# Substitutions in a minibinder against an Acetobacterium FeS cluster biogenesis protein

The target is an FeS cluster biogenesis domain-containing protein from Acetobacterium, possibly a single domain of it.

Target sequence: MDQSYGIKIDQTVLDYMKGKGKDVLTLDIILTGGGCCPTMEISEIEFRKPEKPDLYDVYEQNDTTLYISKEAKVITPTLHFILKNNFIGSTVEAEGLSVKKQYSEW

Starting binder, 66 residues: GLVVASEPNTTYVFLRTRNGYYLIAKAITDGDRTRYFYRYPGESRFREVSMEELKRLVRRRAEELQ

Computed backbone of the complex, before any changes:
């Protein structure tokens, strides 16, 4: 296996997951679409083992099991998991992915 | 459930359903001011709302899927 990136998980993410009793992190790449609008690529993070593990590369780090979608295109030396606060609460996000967003008139 | 995606000045909130991911809310920051927008079911346009109203609307919609 040719792995060209490292994985970094911020302590705030680890603390957040521990507070919820979770030790699995699954990263998927999702294409969203809406009516007349072009697609938007986003990452989706869930704290559970995926139904189809064969679609993922599996890593163990910081007492955490990570399932990274084989479709993820990591463009930085390190795939970095960060806890962000926003108006709906705290969310875990991944930085270092190739993200393509296409917008047209609404 | 809810799925959040971020850009430098925009936070997007998607509703994850059996039929796909629907953009239902966004928060757009311009300088030191943030404006909040919600798209009601069946509507094609976003309406500007307060932060507190957006939090209520998004949470209620997510709960309806549970």
């Amino acid at each position: 296996m040719d792995q060209s990136y490292g994985i970094k998980i911020d302590q705030t993410v680890l603390d957040y997951m521990k507070g919820k009793g979770k030790d699995v992190l699954t990263l998927d790449i999702i294409l969203t679409g809406g009516g007349c609008c072009p697609t938007m690529e986003i990452s989706e993070i869930e704290f559970r083992k995926p139904e189809k593990p064969d679609l993922y590369d599996v890593y163990e780090q910081n007492d955490t099991t990570l399932y990274i979608s084989k479709e993820a295109k990591v463009i930085t030396p390190t795939l970095h998991f960060i806890l962000k606060n926003n108006f709906i609460g705290s969310t875990v996000e991944a930085e270092g992915l190739s993200v393509k967003k296409q917008y047209s008139e609404w | 459930g809810l799925v959040v995606a971020s850009e430098p000045n925009t936070t997007y909130v998607f509703l994850r359903t059996r039929n796909g991911y629907y953009l239902i809310a966004k928060a757009i920051t311009d300088g030191d001011r943030t404006r909040y927008f919600y798209r009601y079911p069946g509507e094609s346009r976003f309406r500007e709302v307060s932060m507190e109203e957006l939090k209520r609307l998004v949470r209620r919609r997510a709960e309806e899927l549970q």

The target's site includes strand residues Ile30, Met40, Ile42, Glu44, Glu46, Glu93 and Lys101, and loop residues Thr32, Phe87, Ile88 and Trp106. All structures and binding effects here are computed, not measured in a laboratory. Each mutant is made from the baseline, the best design so far.

## Tyr36His/Lys55Glu

Applied to the baseline, Tyr36His/Lys55Glu is predicted to be roughly binding-neutral. On the binder's fourth strand, His36 packs against target Phe87 as tyrosine did, while Glu55 in the helix only grazes the ring that lysine lay against. Binder Phe46 loses target Trp106, but new contacts with target Ile42 and the Ile88 backbone may compensate. The baseline stays.

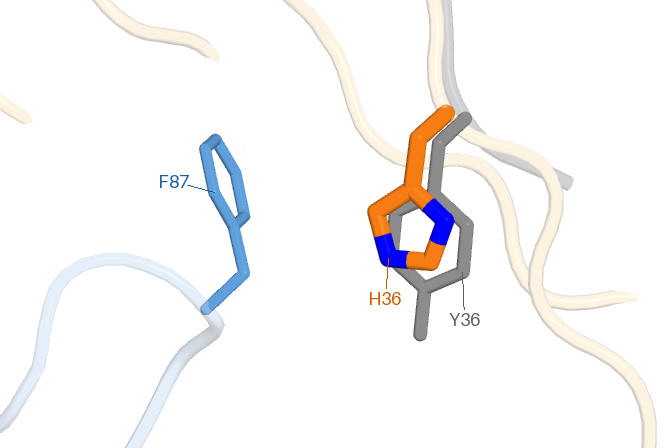
Tyr36His beside target Phe87, with the old side chain gray, the new one orange and target residues blue. Here and below, any dashes link polar atoms that lie close in one sampled model; some don't hold up in repeat predictions, and the text doesn't count them.

## Glu7Phe/Val13Trp/Lys26Tyr

Next to the baseline, the Glu7Phe/Val13Trp/Lys26Tyr mutant is predicted to bind worse. It has no reliable pose, so only the old contacts offer clues. Phenylalanine cannot keep binder Glu7's salt bridge to target Lys101, and tryptophan may be too large where Val13 meets target Phe87. Binder Lys26 had only brushed target Trp106. None is kept.

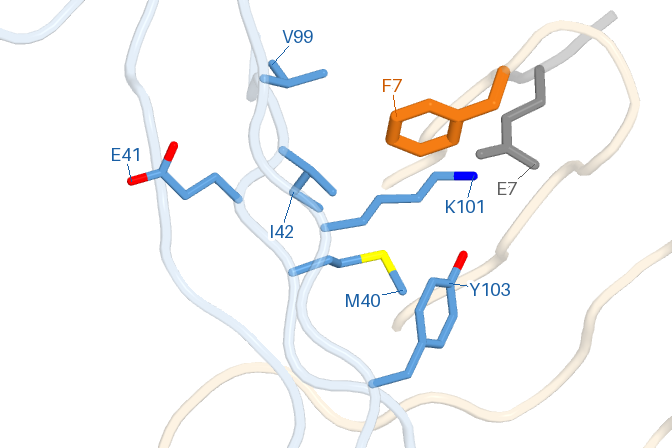
Glu7Phe with target Met40, Ile42, Val99, Lys101 and Tyr103.

## Val3Lys

Predicted binding after Val3Lys is worse than the baseline's, and the mutant is dropped. Val3, on the binder's first strand, packs against target Glu44. Lysine might seem a natural partner for that acid, yet no dependable pose emerges. The compact, strand-favoring valine may matter more than an added charge.

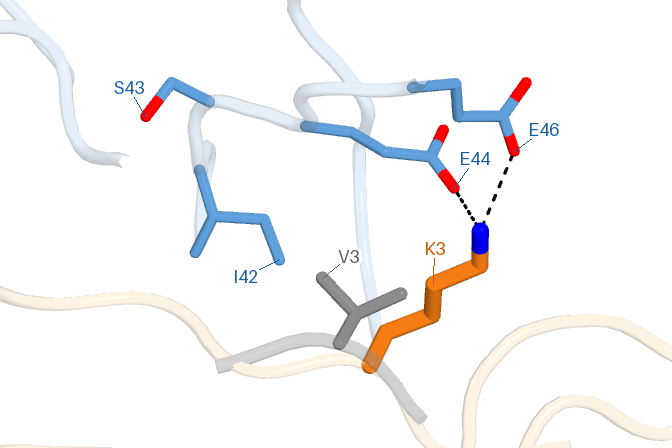
Val3Lys with target Ile42, Ser43, Glu44 and Glu46.

## Val3Gly/Val4Pro/Phe46Tyr

Val3Gly/Val4Pro/Phe46Tyr disfavors binding in the prediction and leaves the pose uncertain. The binder's two valines had covered target Glu44, Ile88 and Thr91, and its loop residue Phe46 touched target Trp106. Flexible glycine next to proline, which lacks a backbone NH, plausibly destabilizes the first strand. The baseline is unchanged.

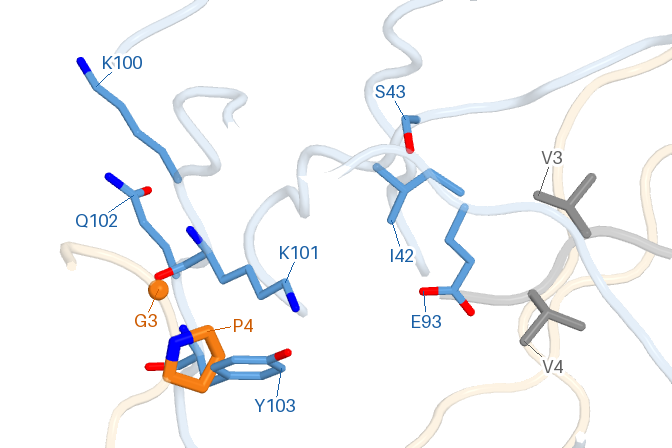
Val4Pro and Val3Gly laid onto the earlier design's pose, with target Ile42, Ser43, Glu93 and Lys101 among the residues drawn.

## Arg59Phe

Compared with the baseline, the Arg59Phe mutant is predicted to bind better. Arg59, in the binder's helix, had no stable target contact, whereas Phe59 rests on target Ile88. A nonpolar ring likely suits this hydrophobic loop residue better than a flexible charge does. Binder Ser6 also gains a backbone hydrogen bond to target Glu93, and binder Tyr12 reaches target Tyr103. This mutant becomes the baseline.

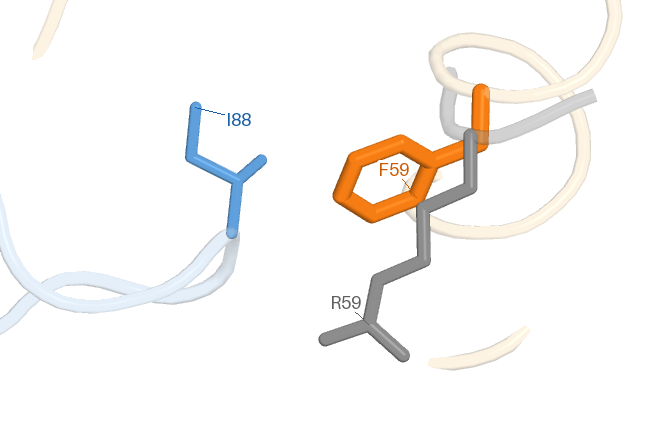
Arg59Phe beside target Ile88.

## Tyr21Ser/Ala27Phe

Modelled binding after Tyr21Ser/Ala27Phe is far worse than the baseline's, with no trustworthy pose. Tyr21, on the binder's third strand, packs against target Ile30, Thr32 and Glu44, hydrogen-bonds to Glu44 and pairs backbones with Gly33. Serine is too short to span that surface, and phenylalanine may crowd target Phe87 where binder Ala27 fitted. Both are discarded.

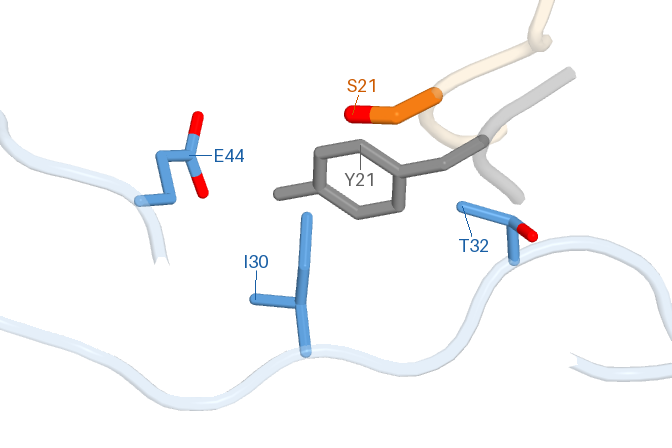
Tyr21Ser with target Ile30, Thr32 and Glu44.

## Arg16His/Tyr21Met

Applied to the baseline, Arg16His/Tyr21Met is predicted to disfavor binding. Arg16, on the binder's second strand, forms salt bridges with target Glu44 and Glu46. Histidine is shorter and mostly neutral, and methionine lacks Tyr21's ring and hydroxyl. Both may weaken the hold around target Glu44, though the pose is too uncertain to tell. Neither is kept.

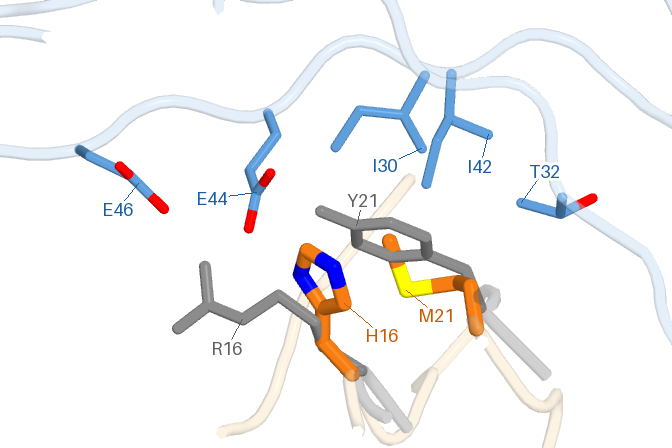
Tyr21Met and Arg16His with target Ile30, Thr32, Ile42, Glu44 and Glu46.

## Ala5His/Ser44Lys/Leu54Ala

Next to the baseline, the Ala5His/Ser44Lys/Leu54Ala mutant is predicted to bind far better. His5, on the binder's first strand, still packs on target Ile42, perhaps covering more of it than alanine did. The binder's loop position 44 trades a glancing contact with target Trp106 for one with Cys36. In the helix, Ala54 still meets target Phe87, while Lys55 loses its packing there. These modest shifts do not explain so large a gain, and all three substitutions enter the baseline together.

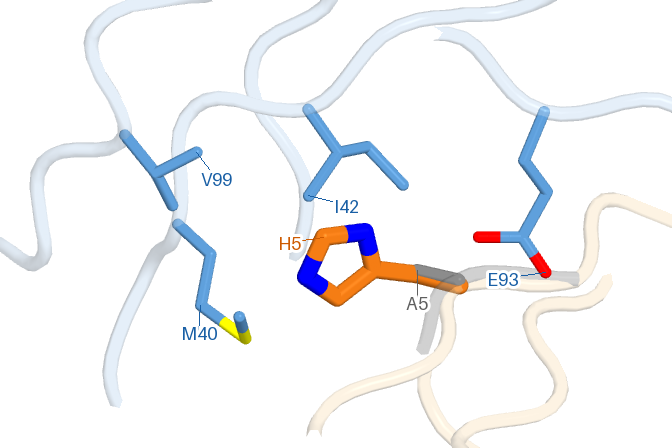
Ala5His with target Met40, Ile42, Glu93 and Val99.

## His5Leu/Phe59Arg

Predicted binding after His5Leu/Phe59Arg is worse than the baseline's. Binder Leu5 keeps the contact with target Ile42, while Arg59 replaces packing on target Ile88 with a hydrogen bond to its backbone. The loss fits the earlier preference for Phe59, although leucine may contribute. His5 and Phe59 stay.

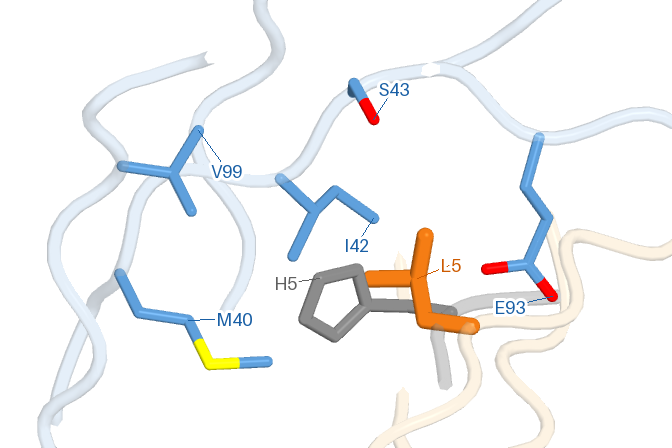
His5Leu with target Met40, Ile42, Ser43, Glu93 and Val99.

## His5Asp/Tyr21Glu/Lys44Leu

His5Asp/Tyr21Glu/Lys44Leu strongly disfavors binding in the model. Binder Asp5 still touches target Ile42 but brings a negative charge close to Glu93. Binder Glu21 keeps target Ile30 and Thr32 while losing Glu44 and the Gly33 backbone bond. Binder Leu44 makes no lasting contact, and Val58 leaves target Ile88. The added acids are probably unwelcome on this glutamate-rich surface, and the mutant is dropped.

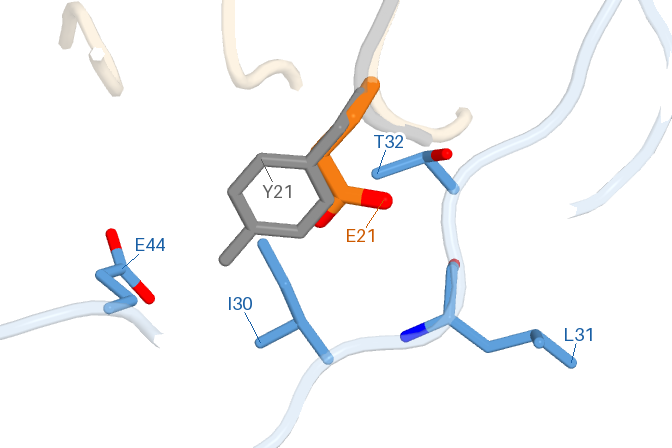
Tyr21Glu with target Ile30, Leu31, Thr32 and Glu44.

## Arg16Asn/Tyr36Arg

Against the baseline, the Arg16Asn/Tyr36Arg mutant is predicted to bind worse. Binder Asn16 only brushes target Glu44, so both salt bridges disappear, while binder Arg36 still lies against target Phe87. The lost charge pairs seem to outweigh new contacts with target Met40, Phe87 and Lys101, and any relief of repulsion from target Arg48. The baseline stands.

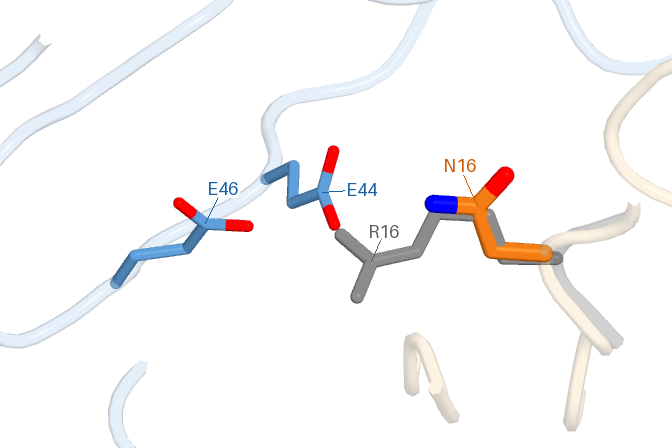
Arg16Asn with target Glu44 and Glu46.

## Leu23Asp

Computed binding after Leu23Asp is about on par with the baseline's. Neither side chain at this position on the binder's third strand steadily touches the target, which may be why the charge is tolerated. Binder Tyr12 picks up target Met40, but Leu23 is retained.

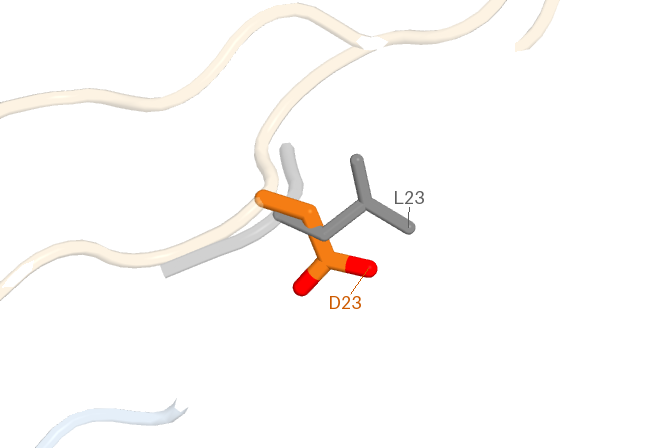
Leu23Asp, with no target residue near enough to be drawn.

## Tyr21Ile/Val58Trp

Applied to the baseline, Tyr21Ile/Val58Trp is predicted to disfavor binding strongly. Binder Ile21 preserves the contacts with target Ile30, Thr32 and Gly33 but loses both packing and hydrogen bonding to Glu44. Binder Arg16 also loses its bridge to target Glu46. In the helix, Trp58 packs on target Ile88 as valine did, but Phe59 no longer does, perhaps displaced by the larger ring. Neither substitution carries forward.

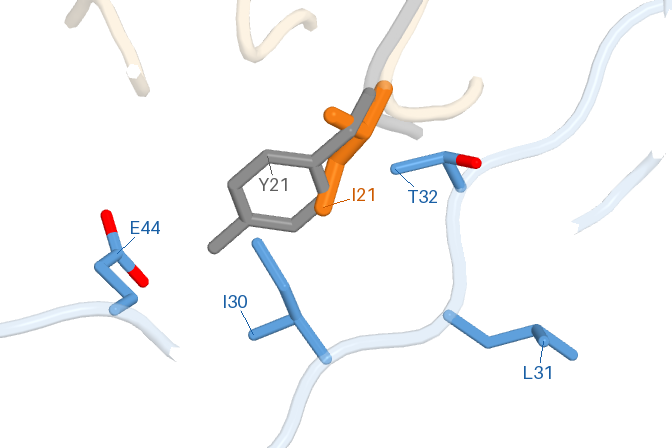
Tyr21Ile with target Ile30, Leu31, Thr32 and Glu44.

## Tyr21Arg/Ala27Ser/Pro41Lys

Next to the baseline, the Tyr21Arg/Ala27Ser/Pro41Lys mutant is predicted to bind far worse. Despite its charge, binder Arg21 holds neither target Glu44 nor any of tyrosine's other partners. Binder Ser27 still meets target Phe87, and loop position 41 remains without steady contact. Losing Tyr21 is the likeliest cause, though it is not isolated. The baseline stays.

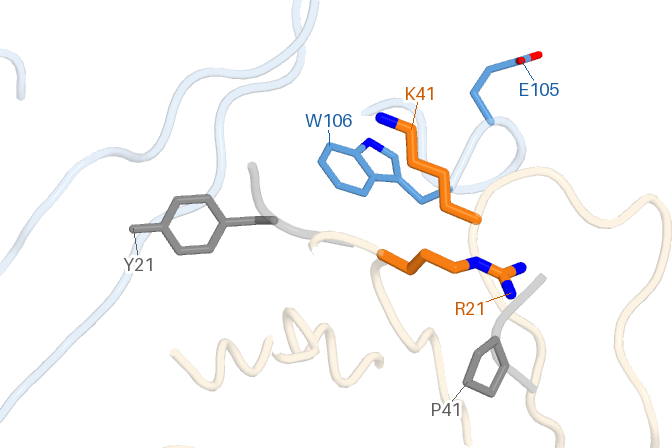
Tyr21Arg and Pro41Lys, with the old binder laid onto the new pose and target Glu105 and Trp106 drawn.

## Leu23Gly/Lys55Gln

Predicted binding after Leu23Gly/Lys55Gln is better than the baseline's. Binder Lys55 only skimmed target Phe87 and Ile88, whereas Gln55 packs on Phe87 and hydrogen-bonds to its backbone, a good match for a neutral amide. Binder Gly23 just brushes target Trp106, while Tyr12 gains target Met40 and Ala25 gains target Phe87. Glutamine offers the clearer explanation, but the pair is tested together and both join the baseline.

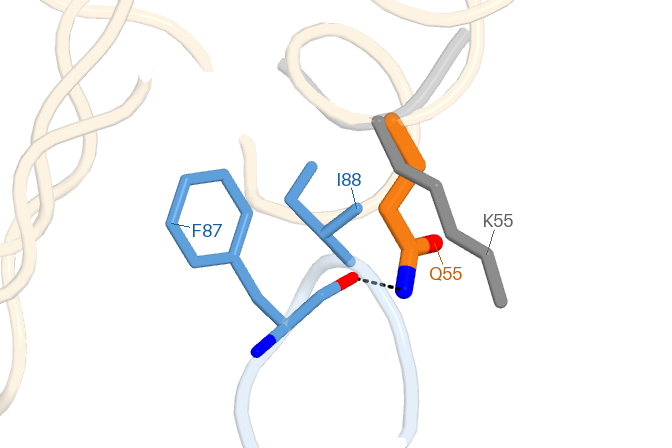
Lys55Gln with target Phe87 and Ile88.

## Val13Glu/Arg16Glu/Gln55Leu

Val13Glu/Arg16Glu/Gln55Leu strongly disfavors modelled binding and yields no reliable pose. In the baseline's geometry, binder Glu13 would put a charge against target Phe87 and Ile88, and binder Glu16 would face target Glu44 and Glu46. Leucine also cannot make Gln55's side-chain hydrogen bond. Any of these could hurt, and none is kept.

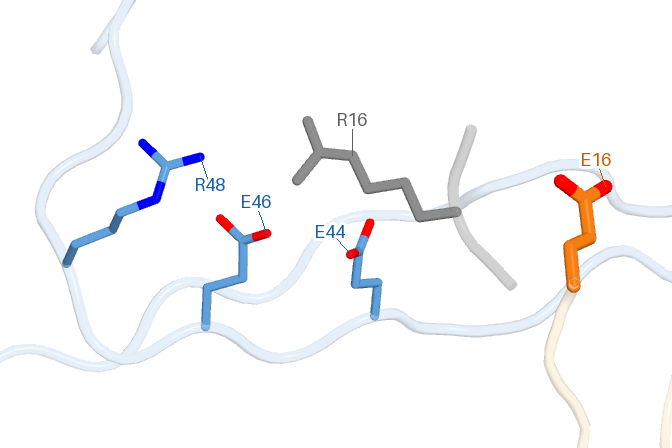
Arg16Glu laid onto the earlier design's pose, with target Glu44, Glu46 and Arg48.

## Val4Leu/Lys26Phe/Met51Phe

Compared with the baseline, the Val4Leu/Lys26Phe/Met51Phe mutant is predicted to bind far worse. Binder Leu4 adds target Asn86 and Ile88 to valine's contact with Thr91, and binder Phe51 stays on target Phe87. Binder Phe26 gives up lysine's packing on target Trp106 and only grazes Phe87. Crowding around the target loop is possible, but the contacts do not account for so large a drop. The baseline is retained.

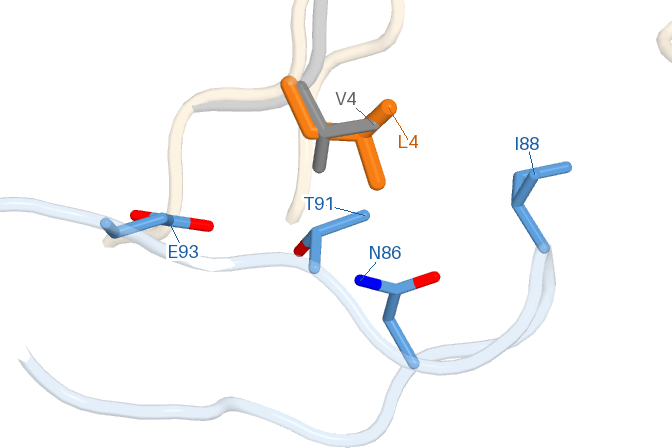
Val4Leu with target Asn86, Ile88, Thr91 and Glu93.

## Val13Ala

Predicted binding after Val13Ala is worse than the baseline's. Val13, on the binder's second strand, touches both target Phe87 and Ile88, while alanine reaches only Ile88. Removing two methyl groups probably leaves a gap beside the ring, so valine stays.

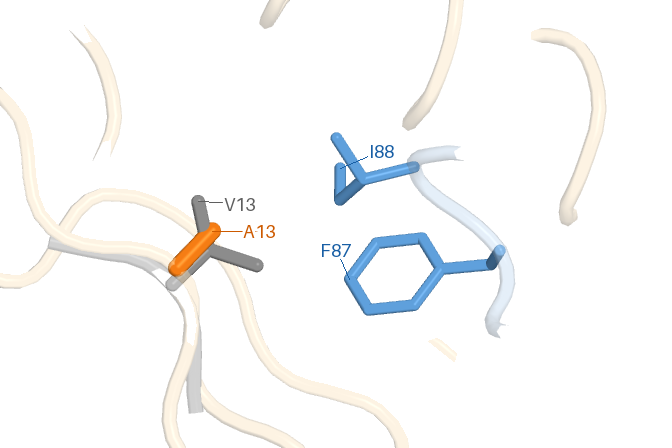
Val13Ala with target Phe87 and Ile88.

## What this target wants from a binder

The best design is the Leu23Gly/Lys55Gln mutant, which also carries Ala5His, Ser44Lys, Leu54Ala and Arg59Phe. It has a confidently modelled interface and is predicted to bind far better than the starting binder.

Final sequence: GLVVHSEPNTTYVFLRTRNGYYGIAKAITDGDRTRYFYRYPGEKRFREVSMEEAQRLVFRRAEELQ

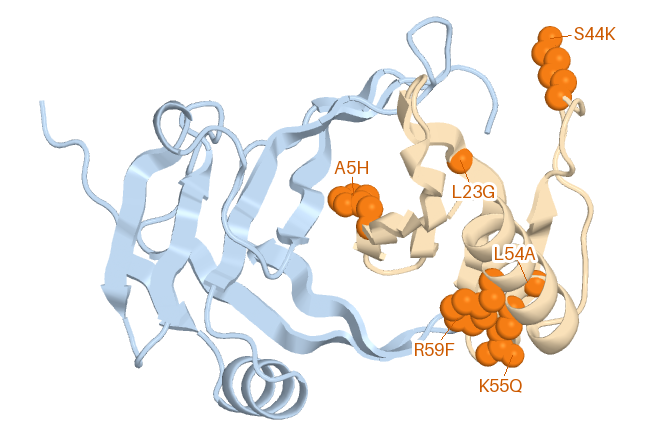
The final complex, with the target pale blue, the binder pale orange and side chains that differ from the start as orange spheres.

The predictions favor a close-fitting, largely nonpolar cradle around target Phe87 and Ile88. Binder Val13 touches both, and Ala25, Ala27, Tyr36, Met51, Ala54 and Gln55 surround Phe87, with the glutamine bonding to its backbone. Binder Val58 and Phe59 cover Ile88. Single substitutions support valine over alanine at position 13 and phenylalanine over arginine at 59.

At target Glu44 and Glu46, the predictions favor the long cation of binder Arg16, the ring and hydroxyl of Tyr21, and compact Val3. Every mutant replacing Arg16 or Tyr21 fares worse, though each carries other substitutions too. Elsewhere, binder His5, Tyr12 and Phe14 cover the patch around target Met40 and Ile42, while Ser6 bonds to target Glu93 and Glu7 pairs with target Lys101.

The predictions argue against acids facing the target's glutamates, lysine at binder position 3, and glycine with proline in the first strand. With less certainty, they also disfavor extra bulk at binder positions 13, 27, 51 and 58, where the side chains already meet the target's hydrophobic loop.